Side-chain replacements in a minibinder against an archaeal HxlR-type protein

The target is an archaeal HTH hxlR-type domain-containing protein.

Target sequence: MNDFIKILGKRGVVEILENLDKKKEMKYKEIEKIVGNPSTTARRLADLEKLGIIKRKVSEEKYRPVYYSLTNKGRDLASMVRELKEKYRC

Starting sequence of the 66-residue minibinder: SKEAKRRILQLLFRGVDANQELAAVAEKVVTEEGSETAAEIIDKANETAESHLKVIFALEEEIENS

Predicted complex (target, then binder):
Amino acid sequence: MNDFIKILGKRGVVEILENLDKKKEMKYKEIEKIVGNPSTTARRLADLEKLGIIKRKVSEEKYRPVYYSLTNKGRDLASMVRELKEKYRC
Amino acid sequence: SKEAKRRILQLLFRGVDANQELAAVAEKVVTEEGSETAAEIIDKANETAESHLKVIFALEEEIENS
Repeated sequence: MNDFIKILGKRGVVEILENLDKKKEMKYKEIEKIVGNPSTTARRLADLEKLGIIKRKVSEEKYRPVYYSLTNKGRDLASMVRELKEKYRC
Repeated sequence: SKEAKRRILQLLFRGVDANQELAAVAEKVVTEEGSETAAEIIDKANETAESHLKVIFALEEEIENS
């Protein structure tokens, strides 16, 4: 409980969750463009993976790009955030 | 009342948004100029957004249980 609240307060995390919920899967560079800072992006993704909110996959493709997607826990968290924002941001 | 509690939630969410934007802008200052003050602002903004979210979830729970 407190761990996910702490991470939600960190700059960039809500945007990562919303975009992964929408796009299902994203490359690292796509996420970096959303967050706007490479160091912050790396820290947020590491924290989210550690908490079991996102999962990391290295593609079998040539050049082996890294993809991120939501876990079941991450989809639940993204849905809760979306519902609260819709309810209270008008 | 529930209406007052919902108004508090709206204001707290505005506070979360403001602090997360503050952190984003301060990150640009750190990146472009290096600033210990801007770095401290980032940390404090993240902490403040977390504090708001804690009470947001607590108050939302209270409304749902009433």

All structures and outcomes described here are computed predictions, and none has been measured.

The first mutant, Thr31Glu in the binder's first helix, leaves predicted affinity about the same. Threonine hydrogen-bonds to target Asn37, whereas glutamate only grazes it, which suggests that this bond contributes little. The starting design remains the running best.

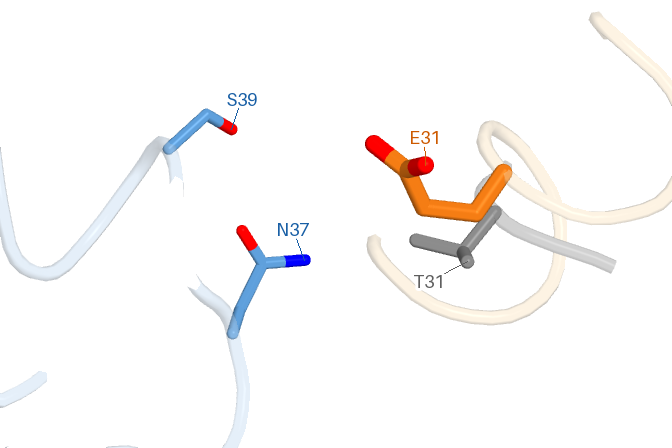
Thr31Glu beside target Asn37 and Ser39, with the old side chain gray, the new one orange and target residues blue. Here and below, any dashes link polar atoms that lie close in one sampled model; the text goes by what most predictions agree on, which may be fewer bonds.

With Glu60Asp, in the second helix, predicted affinity rises sharply, and this mutant becomes the running best. Both acids lie against target Leu84 and Tyr88, form a salt bridge with Lys87 and hydrogen-bond to Tyr88, but binder Ile63 now also meets that tyrosine. Aspartate is one methylene shorter and may let the helix settle more snugly.

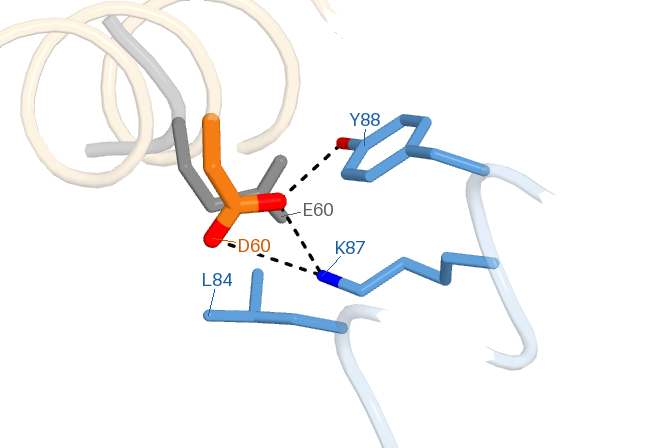
Glu60Asp with target Leu84, Lys87 and Tyr88.

Arg6Trp, early in the first helix, makes the design far less likely to bind, by the model. Arginine rests against target Tyr88, while the mutant cannot be placed reliably on the target. A broad, rigid indole may not fit where a flexible chain does.

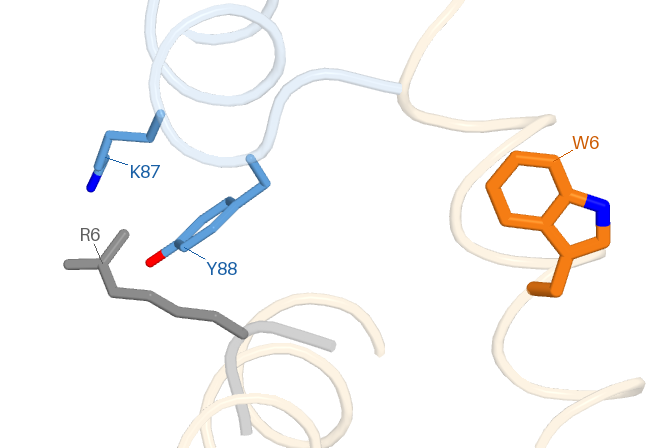
Arg6Trp overlaid on the earlier design's pose, near target Lys87 and Tyr88.

The modelled interaction also gets much weaker with Phe13Glu. In the running best, this first-helix ring covers target Leu84 and Tyr88; with glutamate, no dependable complex emerges. The likely cost is that of putting a charge against a hydrophobic patch.

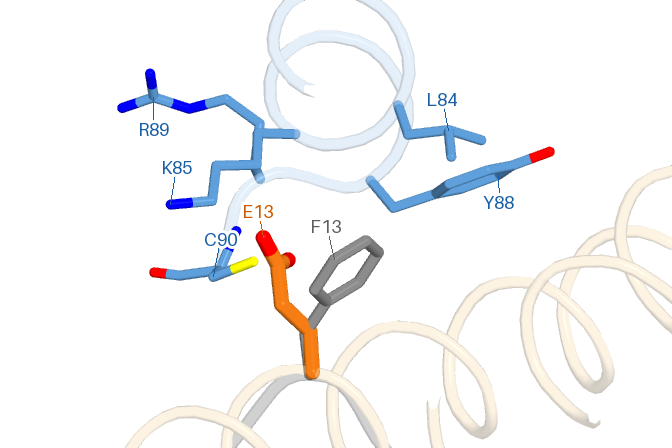
Phe13Glu superimposed on the earlier pose, with target Leu84, Lys85, Tyr88, Arg89 and Cys90.

Predicted affinity falls steeply with Glu27His in the first helix. Glutamate forms a salt bridge with target Arg11, lies against Asn37 and Thr40, and hydrogen-bonds to the latter. The mutant's placement is uncertain, plausibly because a shorter, mostly neutral histidine cannot supply the same charge pairing.

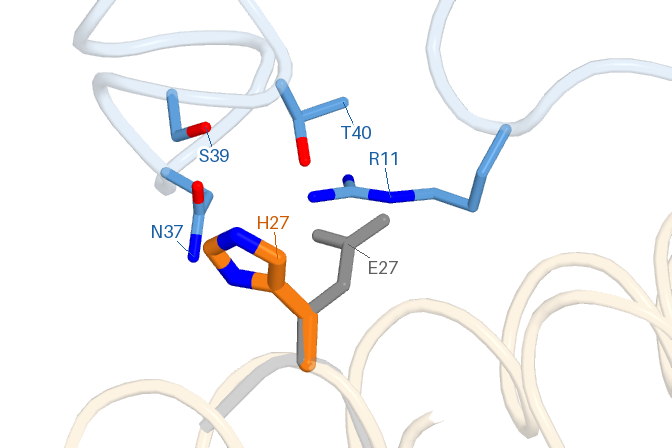
Glu27His overlaid on the earlier pose, among target Arg11, Asn37, Ser39 and Thr40.

Ala23Arg, one helical turn earlier, greatly weakens the modelled interaction. Alanine sits against target Arg11, and the model finds no convincing arrangement once it is replaced. Crowding and repulsion between the two arginines could both contribute.

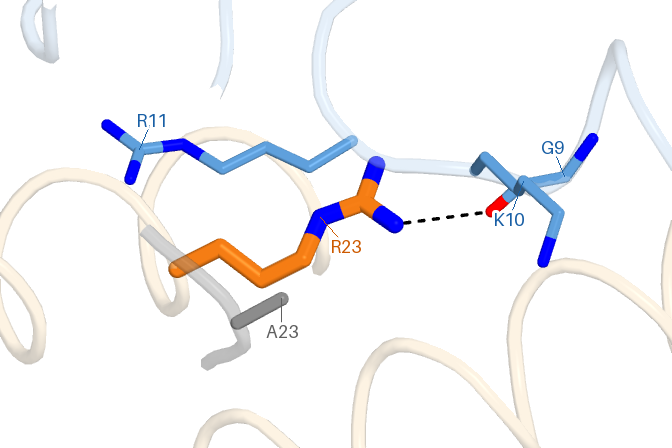
Ala23Arg with target Gly9, Lys10 and Arg11.

Leu9Phe, also in the first helix, leaves the design much less likely to bind, by the model. Leucine contacts target Tyr88, but the mutant has no well-defined binding mode. Since both side chains are hydrophobic, the size or flat shape of the ring is the probable difficulty.

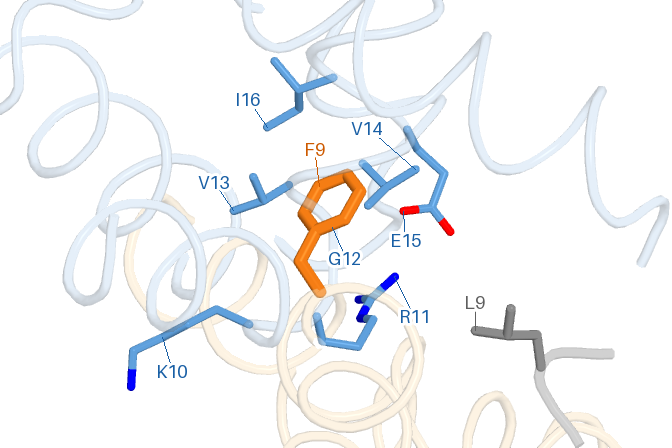
Leu9Phe laid onto the earlier pose, with target residues Lys10 through Ile16.

With Leu9Ile at the same position, predicted affinity rises, and the replacement joins Asp60 in the running best. Isoleucine keeps the contact with target Tyr88, while binder Phe13 loses its own contact with that ring. These contacts do not explain the gain, although branching nearer the backbone may suit the available space.

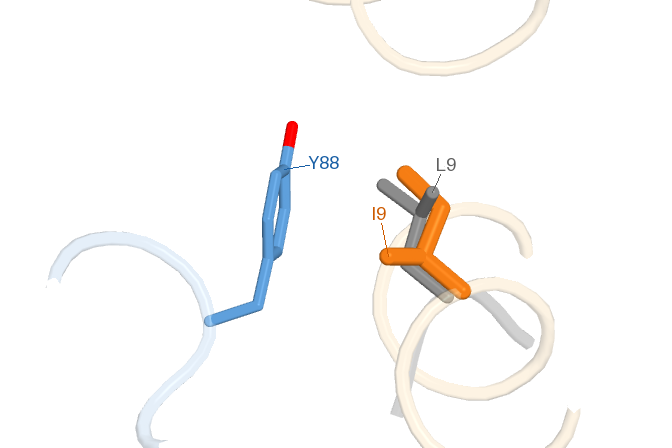
Leu9Ile beside target Tyr88.

Ala23Leu weakens the modelled interaction. Leucine still touches target Arg11, but its neighbours rearrange. Binder Gln20 trades its hydrogen bond to the backbone of target Leu8 for bonds to Gly9 and Gly12, binder Glu27 shifts its packing from target Thr40 to Arg11, and binder Asn46 leaves target Lys10. Together with the arginine mutant, this suggests that bulk at binder position 23 is costly even without a charge.

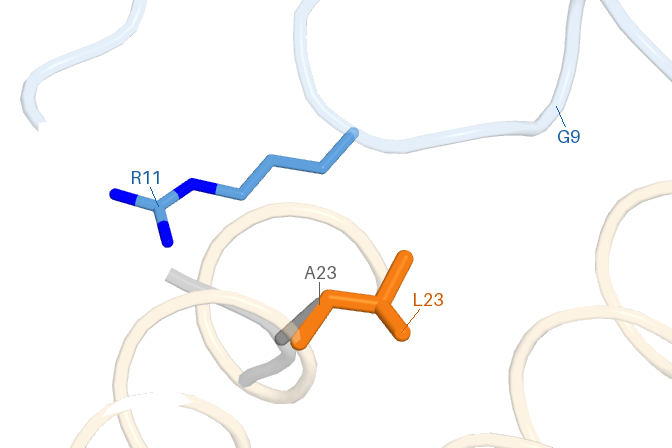
Ala23Leu next to target Gly9 and Arg11.

Arg6Ile makes little difference to predicted affinity and is not carried forward. Isoleucine leans on target Tyr88 as arginine does. An aliphatic surface therefore seems sufficient here, with no need for a positive charge, although tryptophan is not accommodated.

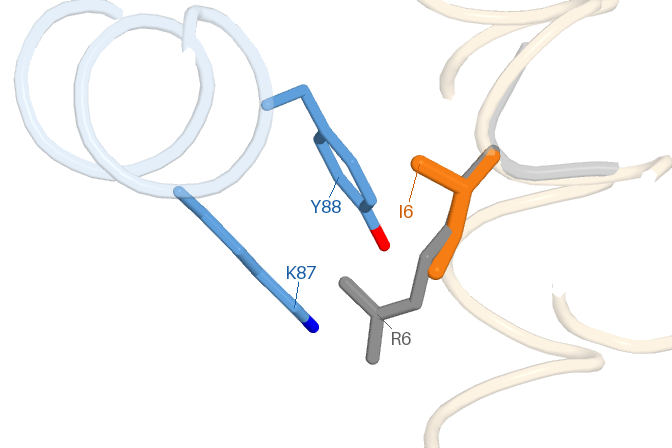
Arg6Ile with target Lys87 and Tyr88.

The modelled interaction is essentially unchanged by Val55Gly in the second helix. Neither residue makes a lasting contact with the target. Glycine generally destabilizes helices, but no such penalty is apparent in this prediction.

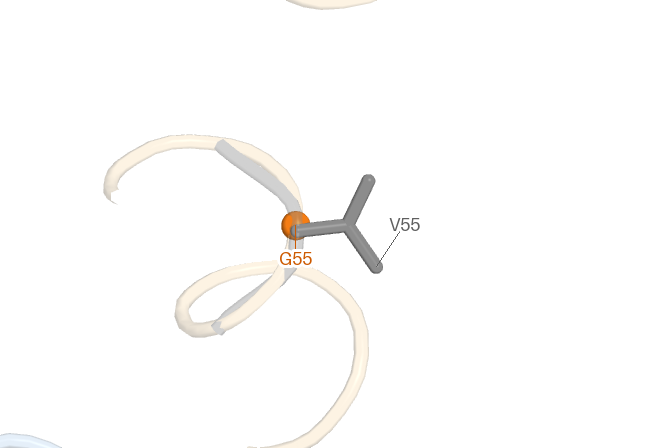
Gln-free view of Val55Gly, with no target residue close enough to be drawn.

Gln20Phe, in the first helix, makes the design more likely to bind, by the model, and is carried forward with Ile9 and Asp60. Glutamine hydrogen-bonds to the backbone of target Leu8, whereas phenylalanine spreads over target Gly9, Arg11 and Val14. Glycine's lack of a side chain may leave room for the ring, whose nonpolar contact appears to outweigh the lost bond.

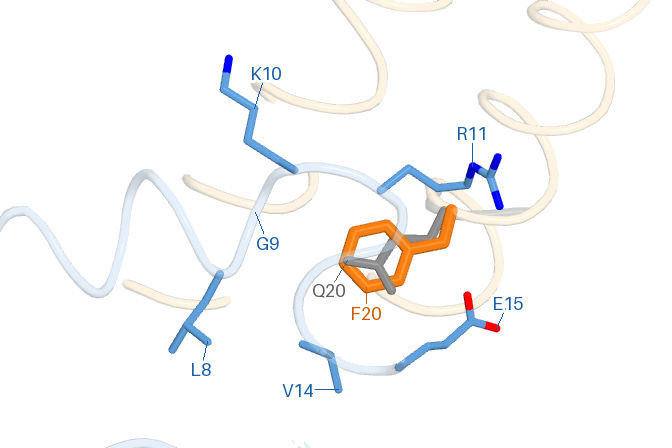
Gln20Phe among target Leu8, Gly9, Arg11 and Val14.

Predicted affinity holds roughly steady with Phe57Ile in the second helix. Phenylalanine reaches target Phe4, Ile5, Leu8, Met80 and Leu84, of which isoleucine retains only Ile5. Binder Arg6 also loses its hydrogen bond to the backbone of target Lys87, and binder Phe13 parts from target Leu84. The contacts do not explain why these losses cost so little, and the running best keeps Phe57.

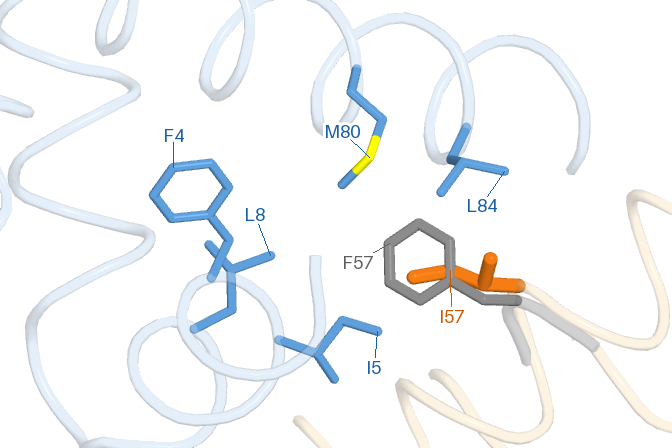
Phe57Ile with target Phe4, Ile5, Leu8, Met80 and Leu84.

Thr31Ser leaves the design about as likely to bind, by the model. Serine preserves the hydroxyl and its hydrogen bond to target Asn37, so threonine's methyl group seems dispensable. As with glutamate, the position appears permissive.

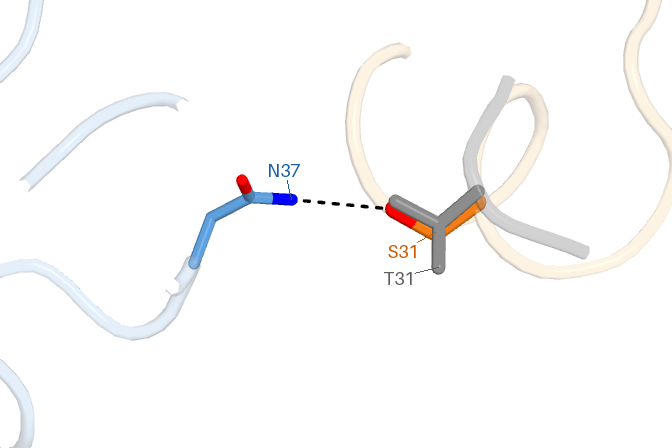
Thr31Ser beside target Asn37.

Ala24Leu, in the first helix, has no clear effect on the modelled interaction. Both residues contact target Arg11, and binder Glu27 gains packing against the same arginine. There seems to be more room at binder position 24 than at position 23, though filling it brings no evident benefit.

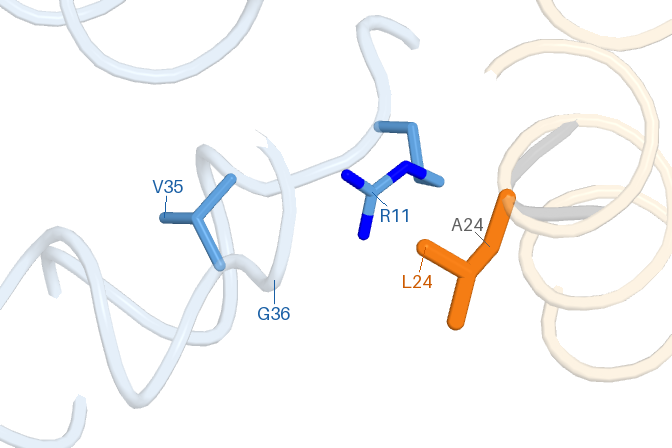
Ala24Leu with target Arg11, Val35 and Gly36.

After Glu64Gln, near the end of the second helix, predicted affinity stays about level. The salt bridge to target Lys87 gives way to glancing contact with Lys87 and Tyr88. That charge pair may matter little because binder Asp60 already engages the same lysine.

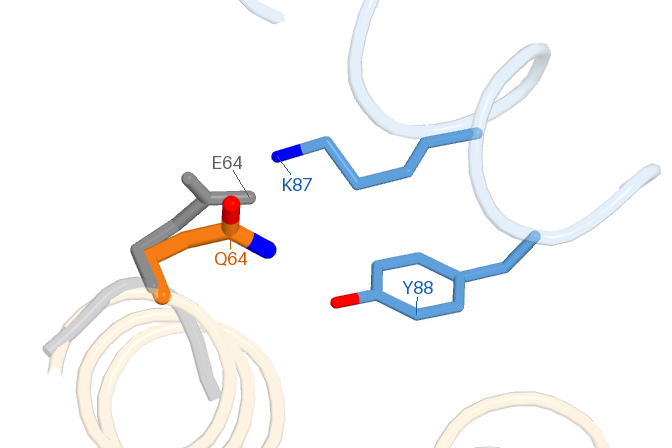
Glu64Gln near target Lys87 and Tyr88.

Ala24Glu likewise produces no appreciable shift in predicted affinity. Glutamate lies against target Arg11 as alanine does, without forming a salt bridge. Placing opposite charges near each other does not guarantee that they pair.

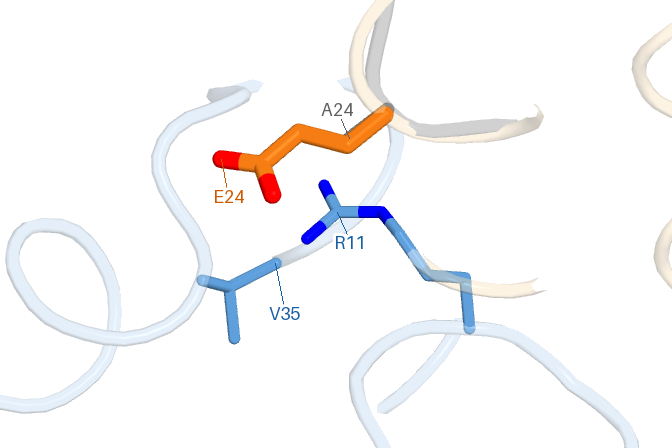
Ala24Glu beside target Arg11 and Val35.

With Asp60Val, the modelled interaction is about as strong as before, and aspartate stays in the running best. Valine still lies against target Tyr88 but gives up the hydrogen bond to it, the salt bridge to Lys87 and the contact with Leu84. Nearby, binder Gln10 loses its bond to the backbone of target Tyr88, and binder Phe13 moves from target Lys85 and Cys90 to Arg89. Binder Asp17 gains a salt bridge with that arginine, and binder Glu27 gains packing against target Arg11. These new contacts may compensate, or aspartate's advantage over glutamate may reflect a compactness that valine shares.

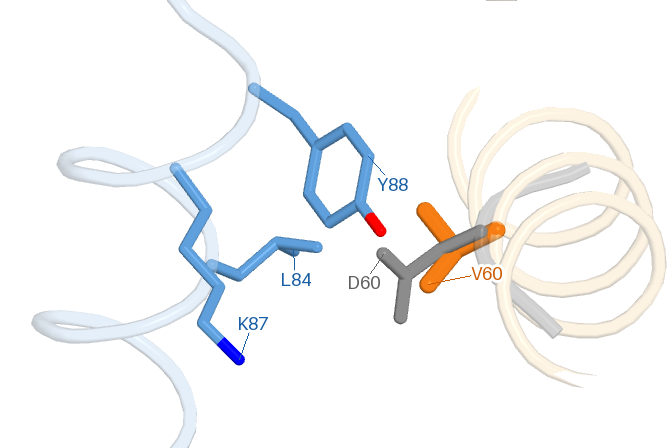
Asp60Val with target Leu84, Lys87 and Tyr88.

Ala49Gln, in the second helix, causes a large fall in predicted affinity. Glutamine keeps alanine's contact with target Gly9 and adds a hydrogen bond to the backbone of Leu8, while binder Glu27 gains contacts with target Asn37. However, binder Phe20 shifts from target Gly9 toward Glu15, binder Ala23 leaves target Arg11, and binder Arg6 loses its bond to the backbone of target Lys87. The longer side chain probably disturbs a close fit, at a cost that the new bonds cannot repay.

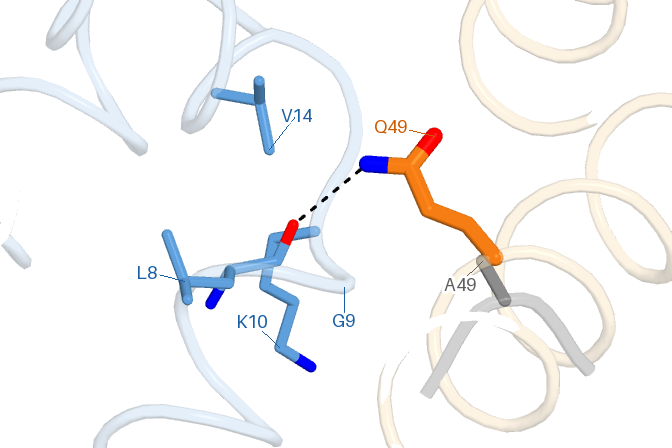
Ala49Gln among target Leu8, Gly9, Lys10 and Val14.

The best design overall is Leu9Ile/Gln20Phe/Glu60Asp, which has a confidently modelled interface and a predicted affinity far above that of the starting design.

Final sequence: SKEAKRRIIQLLFRGVDANFELAAVAEKVVTEEGSETAAEIIDKANETAESHLKVIFALDEEIENS

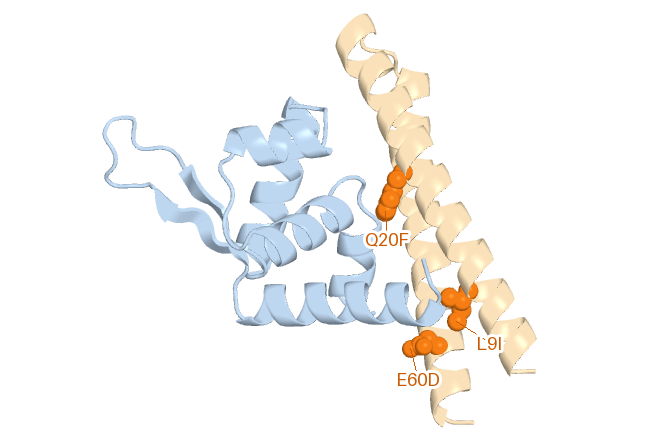
The whole final complex, with the target pale blue, the binder pale orange, and binder Ile9, Phe20 and Asp60 as orange spheres.

Taken together, the predictions favor a binder that fits closely against two regions of this target. Around target Leu84, Lys87 and Tyr88, they favor isoleucine at binder position 9, a hydrophobic residue such as phenylalanine at 13, and a short side chain at 60, where aspartate does far better than glutamate and valine roughly matches aspartate. Arginine and isoleucine serve about equally at position 6. Around target Gly9, Arg11 and Val14, they favor phenylalanine at binder position 20, small alanines at 23 and 49, and a glutamate at 27 to pair with target Arg11.

The predictions disfavor aromatic bulk at binder positions 6 and 9, an acid at 13, histidine at 27, and longer side chains at 23 and 49, even where new hydrogen bonds appear. Binder positions 24, 31, 55, 57 and 64 tolerate the replacements tried. In the model, the size and shape of a side chain are often a better guide than the number of contacts it makes.